# A minibinder against Ferrimonas YciE

The starting design was a 78-residue helical minibinder that lay against helices of its target, the ferritin-like metal-binding protein YciE from Ferrimonas.

Target sequence: MRFKQLVELLDYVIDCRVAMAKLYERLGHEADSSRVKLLLDYLKQHQNEVAEHTKEYRDSASTGVLETWFKRLDYDDINAELQMVTISSSMDEYQVMDLALELDNKVLDLLQLALEQSEHQDTKSALEAILRAERVRQQRFVHNTLRMDDI

Starting binder sequence: GLKEKAREMKKELKDYFDEMSGKANPEKRVKLQKIYDEQVEKIDDFLADDNVDLDDLEDLRGDVFGSGMKMLDIVESN

Modelled complex:
């Protein structure tokens, strides 16, 4: 996929996060394990919350920043990949976390590439702030799920 | 908003507590009740705080998830 403007990228990232939440909801219905169902529900809620953060930034950002152009931003179609995900109903917590981290890292990689392809300083600053916040949120969901071993 | 999402968490926690209590013997129900009461207090503290943000909501969601896992582990213990 090719992205021309920051607003197009942010809309796509929001759509990816919502699609990831829907994937986790579907997998939660399919999973046999009660622990896996709780984990998938948590991951679903987390993705919707991250999407809301990105929406709030987009809605508050200046038109000038949102309409800035990337030099060249091409990336794989994350949404197409999400539609092909299948996991056995006997999936375990490790398989779910591996999937969740893989998908989350694809979105972070896209944002990192967007930062590298930005020429406008205000857009670079915005993407740096978004990336920093999203990396903290990834660390938070990993931390929260590692606490499952302490239960 | 943030407060509406926390109220949804409270309802979900209540529903899950009722489900787990239905599967538990009386001794396990005492432990479940303690976890539930402590988590409700945290949600109510969030609801009463006028200065919460999305990061506070995410922390609360992590706590609620942890409480749900503790309840499940109690029900499944021998």
């Amino acid at each position: 996929m090719r992205f021309k403007q920051l607003v197009e990228l942010l809309d796509y990232v929001i759509d990816c996060r919502v699609a990831m939440a829907k994937l986790y909801e579907r997998l939660g219905h399919e999973a046999d394990s009660s622990r896996v169902k709780l984990l998938l529900d948590y991951l679903k809620q987390h993705q919707n919350e991250v999407a809301e953060h990105t929406k709030e930034y987009r809605d508050s950002a200046s038109t000038g920043v949102l309409e800035t152009w990337f030099k060249r931003l091409d990336y794989d179609d994350i949404n197409a990949e999400l539609q092909m995900v299948t996991i056995s109903s006997s999936m375990d917590e490790y398989q779910v976390m591996d999937l969740a981290l893989e998908l989350d890292n694809k979105v972070l990689d896209l944002l990192q590439l967007a930062l590298e392809q930005s020429e406008h300083q205000d857009t670079k600053s915005a993407l740096e702030a978004i990336l920093r916040a999203e990396r903290v949120r990834q660390q938070r969901f990993v931390h929260n799920t590692l606490r499952m071993d302490d239960i | 908003g943030l407060k509406e999402k926390a109220r949804e968490m409270k309802k979900e926690l209540k529903d899950y507590f009722d489900e787990m209590s239905g599967k538990a013997n009386p001794e396990k129900r005492v432990k479940l009740q303690k976890i539930y009461d402590e988590q409700v207090e945290k949600i109510d503290d969030f609801l009463a705080d006028d200065n919460v943000d999305l990061d506070d909501l995410e922390d609360l969601r992590g706590d609620v998830f942890g409480s749900g896992m503790k309840m499940l582990d109690i029900v499944e213990s021998n």

The binder's third helix supplied most of the interface. Its F65, M69 and L72 covered a largely hydrophobic patch around target L38, Y42 and M148, while its D55, E58, D59, D63 and D73 formed salt bridges with target arginines. From the first helix, binder K5 paired with target E52, and binder Y16 rested on target L38.

All structures and binding outcomes here came from computation rather than experiment. Each round applied one or more mutations to the running best.

## Round 1

In the model, M to F at position 69 made the binder far less sticky toward the target. Phenylalanine touched target R35, L38 and M148 just as methionine had, so the contacts alone did not explain the drop. The rigid ring may have been too bulky for this site.

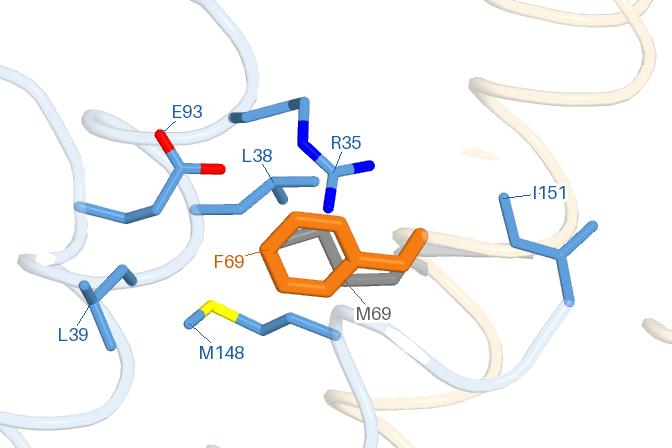
M to F at position 69 near target R35, L38 and M148, with the old side chain gray, the new one orange and target residues blue. Throughout, dashed lines are the polar contacts of just the one model drawn; the text goes by what most predictions agree on, which may be fewer bonds.

## Round 2

With M to I at position 69, predicted affinity rose, and the mutation was carried forward. Isoleucine kept the same target neighbors, R35, L38 and M148. Elsewhere, hydrogen bonds appeared from binder E12 to target Q45 and from the binder's G62 backbone to target R147. A compact, branched side chain perhaps let the helix settle more snugly.

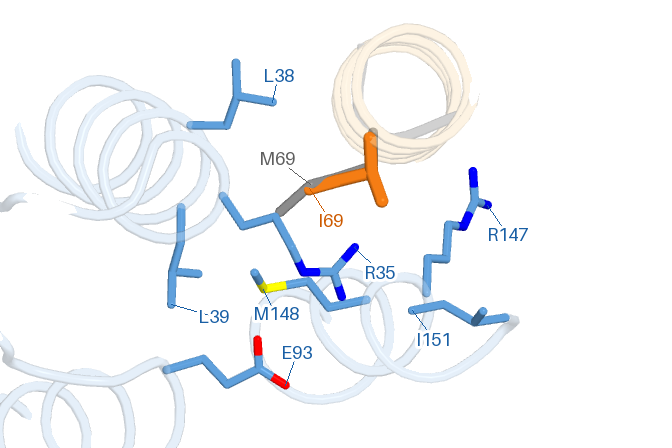
M to I at position 69, with target R35, L38, R147 and M148.

## Round 3

Together, R to F at position 61, G to F at position 62 and G to M at position 68 were predicted to be highly detrimental to binding. Binder F61 gave up arginine's salt bridge to target E49 and hydrogen bond to Q45. Binder F62 met target Y42 and N144 but lost the backbone bond to R147, and binder M68 leaned on target L38. The bridge from binder D63 to target R147 also broke. Lost polar contacts or crowding could have been responsible, but no mutation could be singled out.

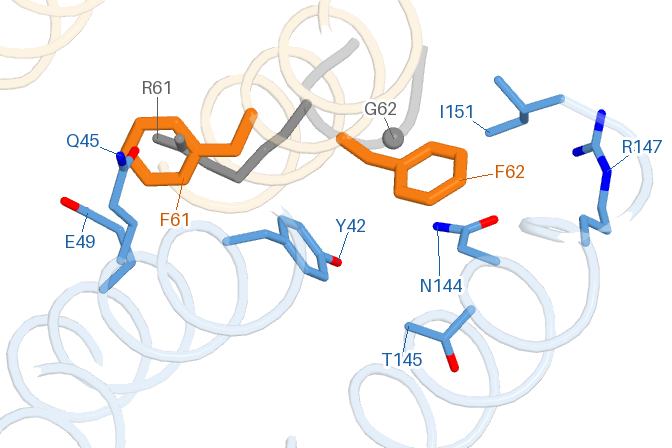
R to F at position 61 and G to F at position 62, with target Y42, E49, N144 and R147.

## Round 4

The variant with D to W at position 73 was expected to bind far more weakly than the running best. Tryptophan exchanged a salt bridge with target R35 for contact with target I151. Binder I69 also parted from target R35, and binder K5 from target E52, suggesting that the large ring disturbed the wider fit.

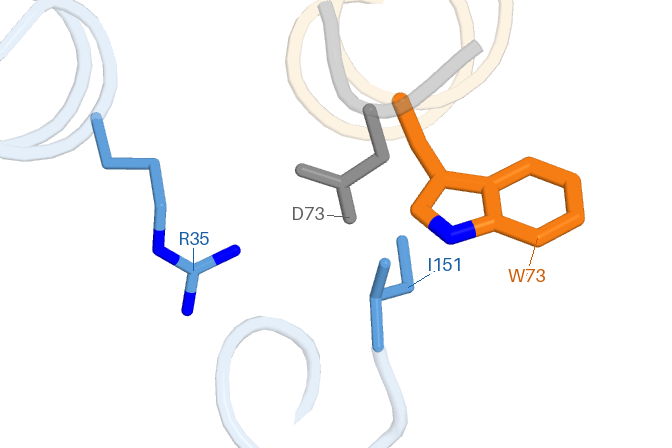
D to W at position 73, with target R35 and I151.

## Round 5

As modelled, D to P at position 63 left the binder less sticky. Aspartate had paired with target R147, whereas proline found no lasting partner, and polar contacts shifted elsewhere. Proline removes the charge and lacks the amide hydrogen that a helix uses, so either effect may have mattered.

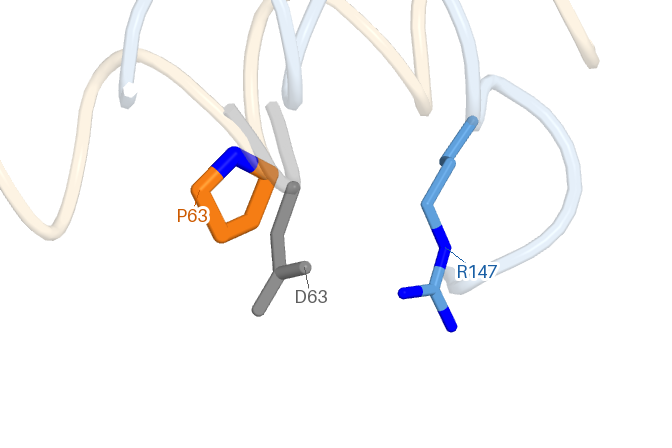
D to P at position 63, beside target R147.

## Round 6

When G to N at position 62 went into the binder, computed affinity fell sharply. Asparagine hydrogen-bonded to target Y42 and touched N144, but glycine's backbone bond to target R147 was gone, and binder E58 and D59 lost contacts with target R140. The helices probably approached too closely here to accommodate this side chain.

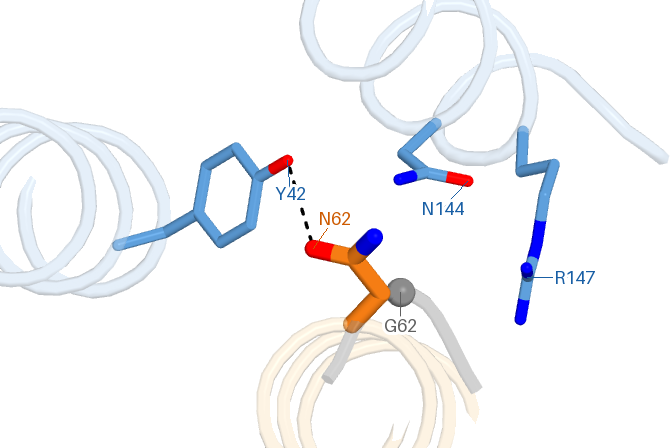
G to N at position 62, with target Y42, N144 and R147.

## Round 7

For predicted binding, combining R to D at position 61, D to H at position 63 and E to H at position 76 was very harmful. No reliable placement on the target emerged, so the new contacts were unknown. Previously, binder R61 and D63 had paired with target E49 and R147, while binder E76 only grazed target S34. Placing an acid near target E49 was one plausible cause.

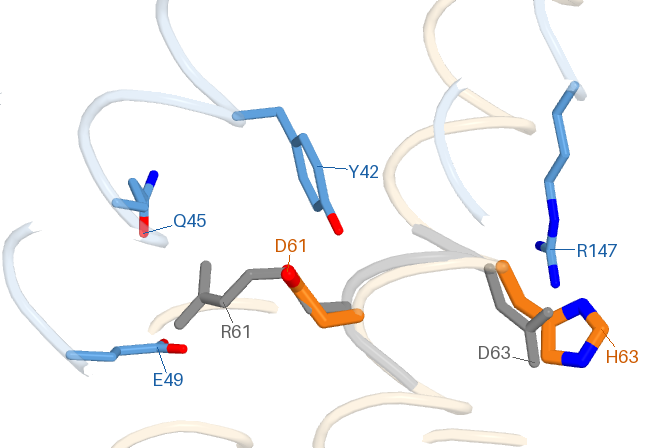
R to D at position 61 and D to H at position 63, overlaid on the earlier design's pose near target Y42, Q45, E49 and R147.

## Round 8

The variant with L to F at position 54 was predicted to bind more strongly, and it became the running best. Leucine had reached only target H53, while phenylalanine spread across target E49, V50, H53 and R137. This broader packing, early in the third helix, apparently outweighed losses that included binder E58's salt bridge to target R137.

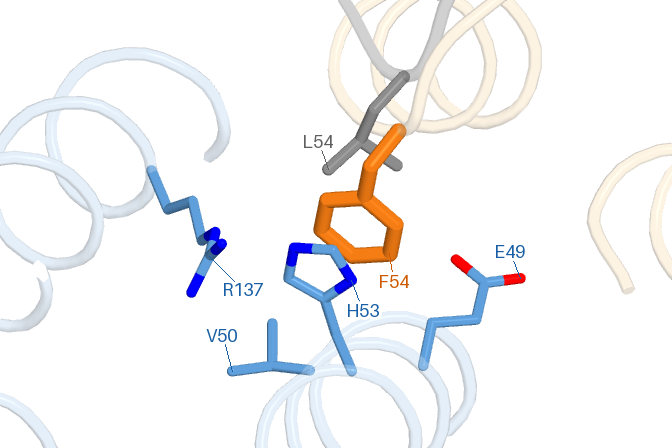
L to F at position 54, with target E49, V50, H53 and R137.

## Round 9

On its own, G to M at position 68 made the modelled binder about as sticky as before, and it was not kept. Methionine lay against target L38, which glycine had only brushed, yet the added contact brought no clear benefit. This tolerance suggested that the trouble in round 3 lay more with positions 61 or 62.

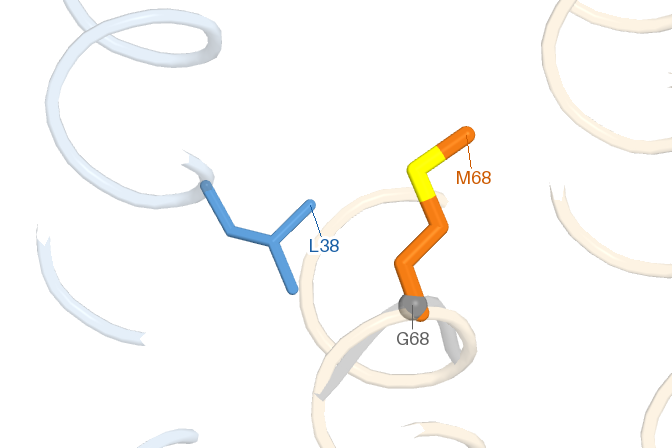
G to M at position 68, beside target L38.

## Round 10

With R to L at position 61, G to D at position 66 and L to E at position 72, predicted affinity dropped steeply. Binder L61 traded the bridge to target E49 for contact with H46, and binder D66 had no stable partner. Binder E72 bonded to target R35 but abandoned leucine's contacts with S34 and L38. Farther away, binder F54 slipped off target E49, V50 and R137. Adding acids along the hydrophobic face may have been costly, though the mutations were not separated.

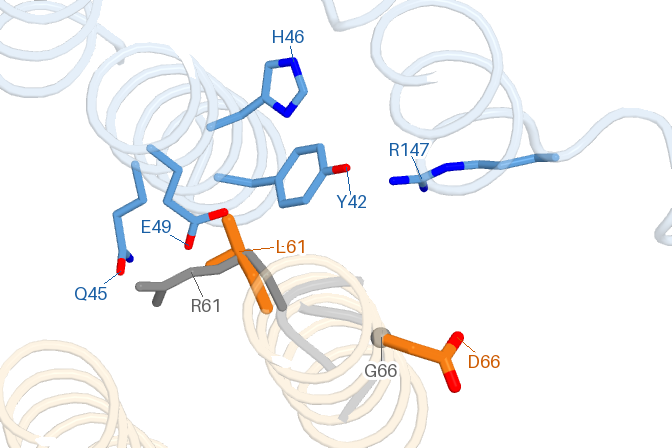
R to L at position 61 and G to D at position 66, with target Y42, H46, E49 and R147.

## Round 11

As far as computed binding went, D to Y at position 73 was neutral, so aspartate stayed. Like tryptophan, tyrosine replaced the bridge to target R35 with contact to target I151, and here binder E58 regained its bridge to target R137. The R35 pairing therefore seemed dispensable. Ring size or the changed running best might have accounted for the contrast with round 4.

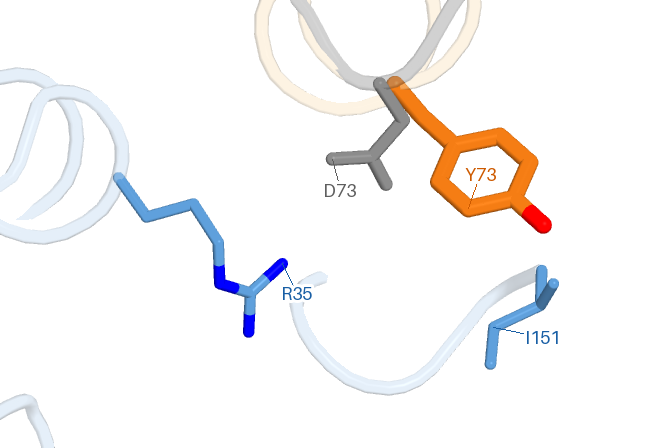
D to Y at position 73, with target R35 and I151.

## Round 12

The variant combining E to L at position 58, R to L at position 61 and G to I at position 66 was expected to bind more strongly than the running best, and all three were carried forward. Binder L58 lost the salt bridge to target R140 but nestled against H46, R137 and R140. Binder L61 likewise gave up target E49 and covered Y42, Q45 and H46. Binder I66 reached target R147 and I151, where glycine had made little contact.

Hydrophobic coverage, perhaps including the aliphatic stems of the target's arginines, seemed worth more than the lost bridges and binder G62's backbone bond, which also disappeared. The credit belonged to the set.

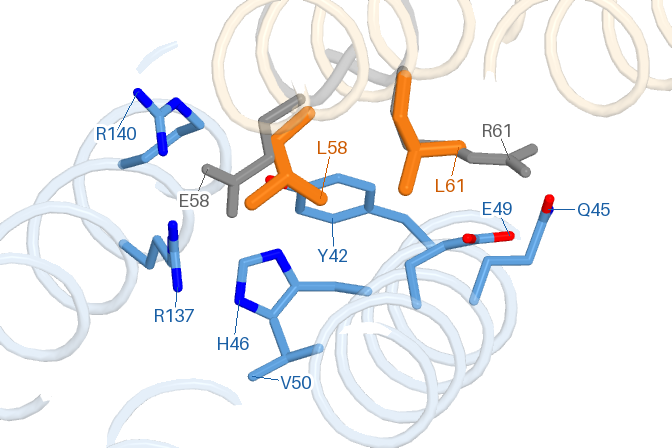
E to L at position 58 and R to L at position 61, with target Y42, H46, R137 and R140.

## Round 13

In the model, K to N at position 5, I to K at position 66 and D to Q at position 73 rendered the binder much less sticky. The variant could not be positioned with confidence. The replaced residues had provided bridges to target E49, E52 and R35, and packing against target R147 and I151. Repulsion between binder K66 and target R147 may have compounded those losses.

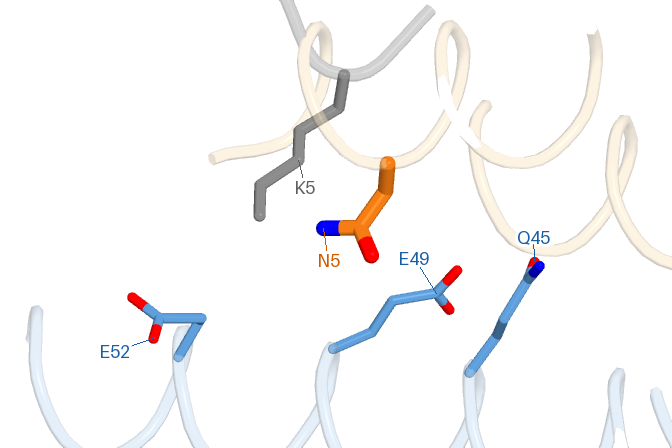
K to N at position 5, with target Q45, E49 and E52.

## Round 14

When E to D at position 12, F to L at position 54 and L to E at position 58 were introduced, predicted affinity fell. Binder position 12 had little contact before or after. Binder L54 retreated to target H53 alone. Binder E58 formed polar bonds with target H46 and R137, but binder L61 lost its hold on H46. The result was consistent with a preference for broad nonpolar packing here, without isolating either reversal.

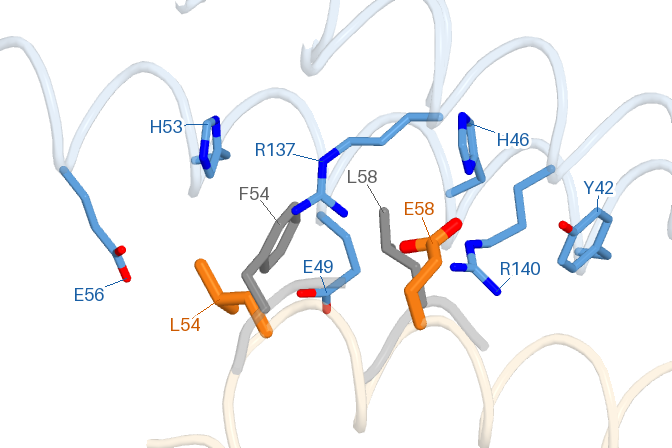
L to E at position 58 and F to L at position 54, with target H46, H53, R137 and R140.

## Round 15

Y to V at position 16 was roughly neutral for predicted binding and was not adopted. The shorter valine no longer reached from the first helix to target L38. That contact was probably peripheral, since binder F65, I69 and L72 already surrounded the same residue.

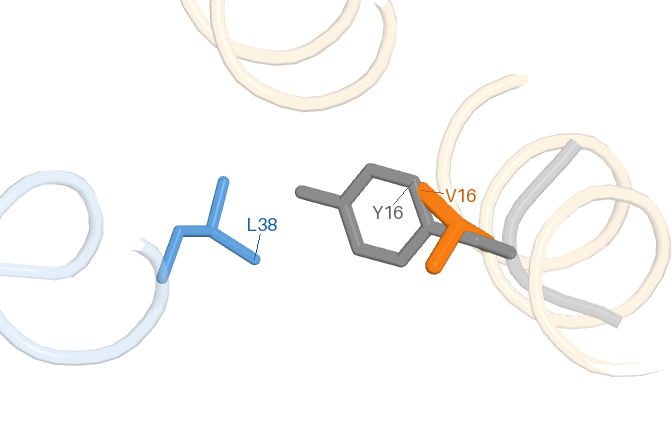
Y to V at position 16, beside target L38.

## Round 16

Tried on the current running best, D to P at position 63 was again expected to weaken binding. The bridge to target R147 vanished, binder K70 now sat near that like-charged arginine, and binder F65 lost contact with target N144. The repeat supported keeping aspartate, although it still did not distinguish charge loss from helix distortion.

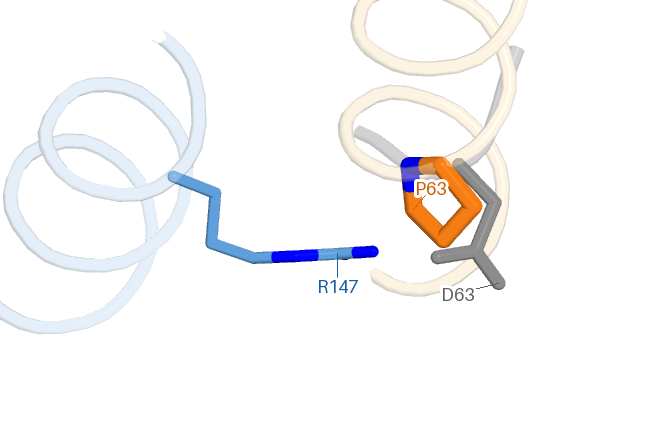
D to P at position 63, with target R147.

## Round 17

D to S at position 55, F to Y at position 65 and L to K at position 72 made the binder far less sticky in the prediction, with no trustworthy bound arrangement. Binder D55 had paired with target R137 and R140. Binder F65 had sat among target L38, L39, Y42, N144 and M148, and binder L72 against target S34, R35 and L38. Lost charge pairing, a buried hydroxyl or a lysine beside target R35 could each have contributed.

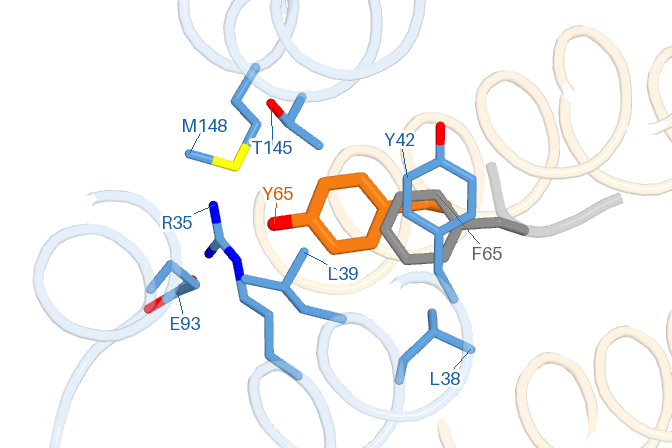
F to Y at position 65, with target L38, L39, Y42 and M148.

## Round 18

With F to W at position 54, computed affinity held about level, and phenylalanine was retained. Tryptophan kept target E49 and H53, exchanged V50 and R137 for E52 and E56, and hydrogen-bonded to E56. The site apparently had room for either ring, with gains and losses balancing.

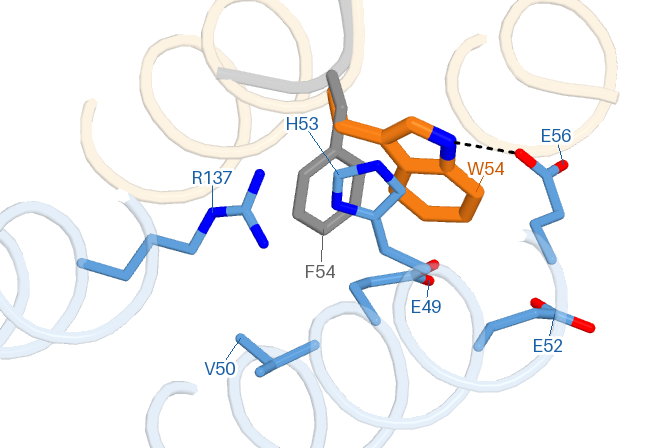
F to W at position 54, with target E49, V50, E52, H53, E56 and R137.

## Round 19

For modelled binding, L to V at position 61 was neutral, leaving the running best unchanged. Valine still touched target Y42 and Q45 but fell short of H46. Reaching that histidine from this position therefore seemed optional, perhaps because binder L58 also covered it.

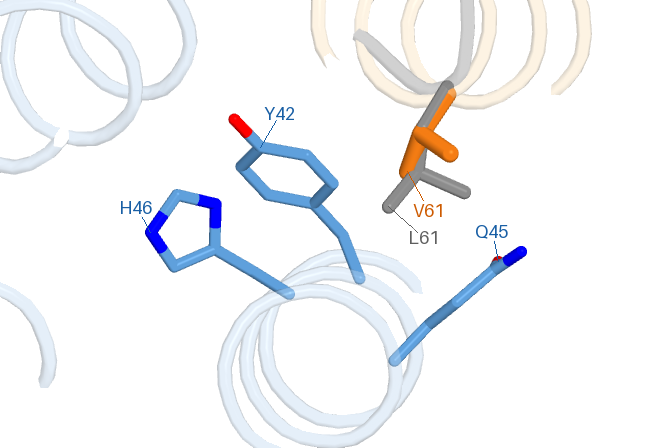
L to V at position 61, with target Y42, Q45 and H46.

## The resulting design

The best design overall came from round 12. It carried L to F at position 54, E to L at position 58, R to L at position 61, G to I at position 66 and M to I at position 69. It was predicted to bind far better than the start, with a confidently modelled interface.

Final binder sequence: GLKEKAREMKKELKDYFDEMSGKANPEKRVKLQKIYDEQVEKIDDFLADDNVDFDDLLDLLGDVFISGIKMLDIVESN

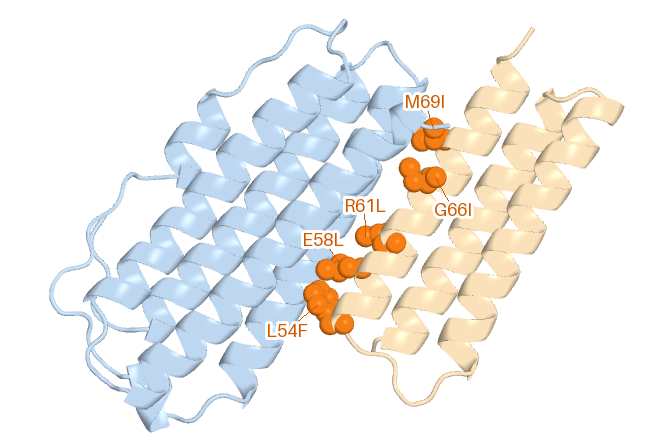
The whole final complex, with the target pale blue, the binder pale orange and side chains that differ from the start as orange spheres.

## What this target wants from a binder

The predictions favored a helix with a long hydrophobic face bordered by acids. Binder position 54 did best with an aromatic ring, F or W, near target H53. Aliphatic residues at binder positions 58, 61 and 66 were favored as a group, with L or V serving at 61. Binder F65, I69 and L72 covered the patch around target L38, and at position 69 isoleucine outperformed methionine, while phenylalanine fared very poorly.

Along the border, the best design kept binder D55, D59 and D63 opposite target R137, R140 and R147, and binder K5 opposite target E49 and E52. The evidence for binder K5, D55, F65 and L72 came only from combined mutations, and D59 was never varied. The binder tolerated valine at 16, methionine at 68 and tyrosine at 73.

The predictions argued against proline at binder position 63, tryptophan at 73 and replacing glycine at 62 with a side chain as large as asparagine. Every combination that put a charge at 66 or 72 also fared badly. Added contacts alone were no guarantee of better predicted binding, because each side chain also had to fit without unsettling the rest of the helix.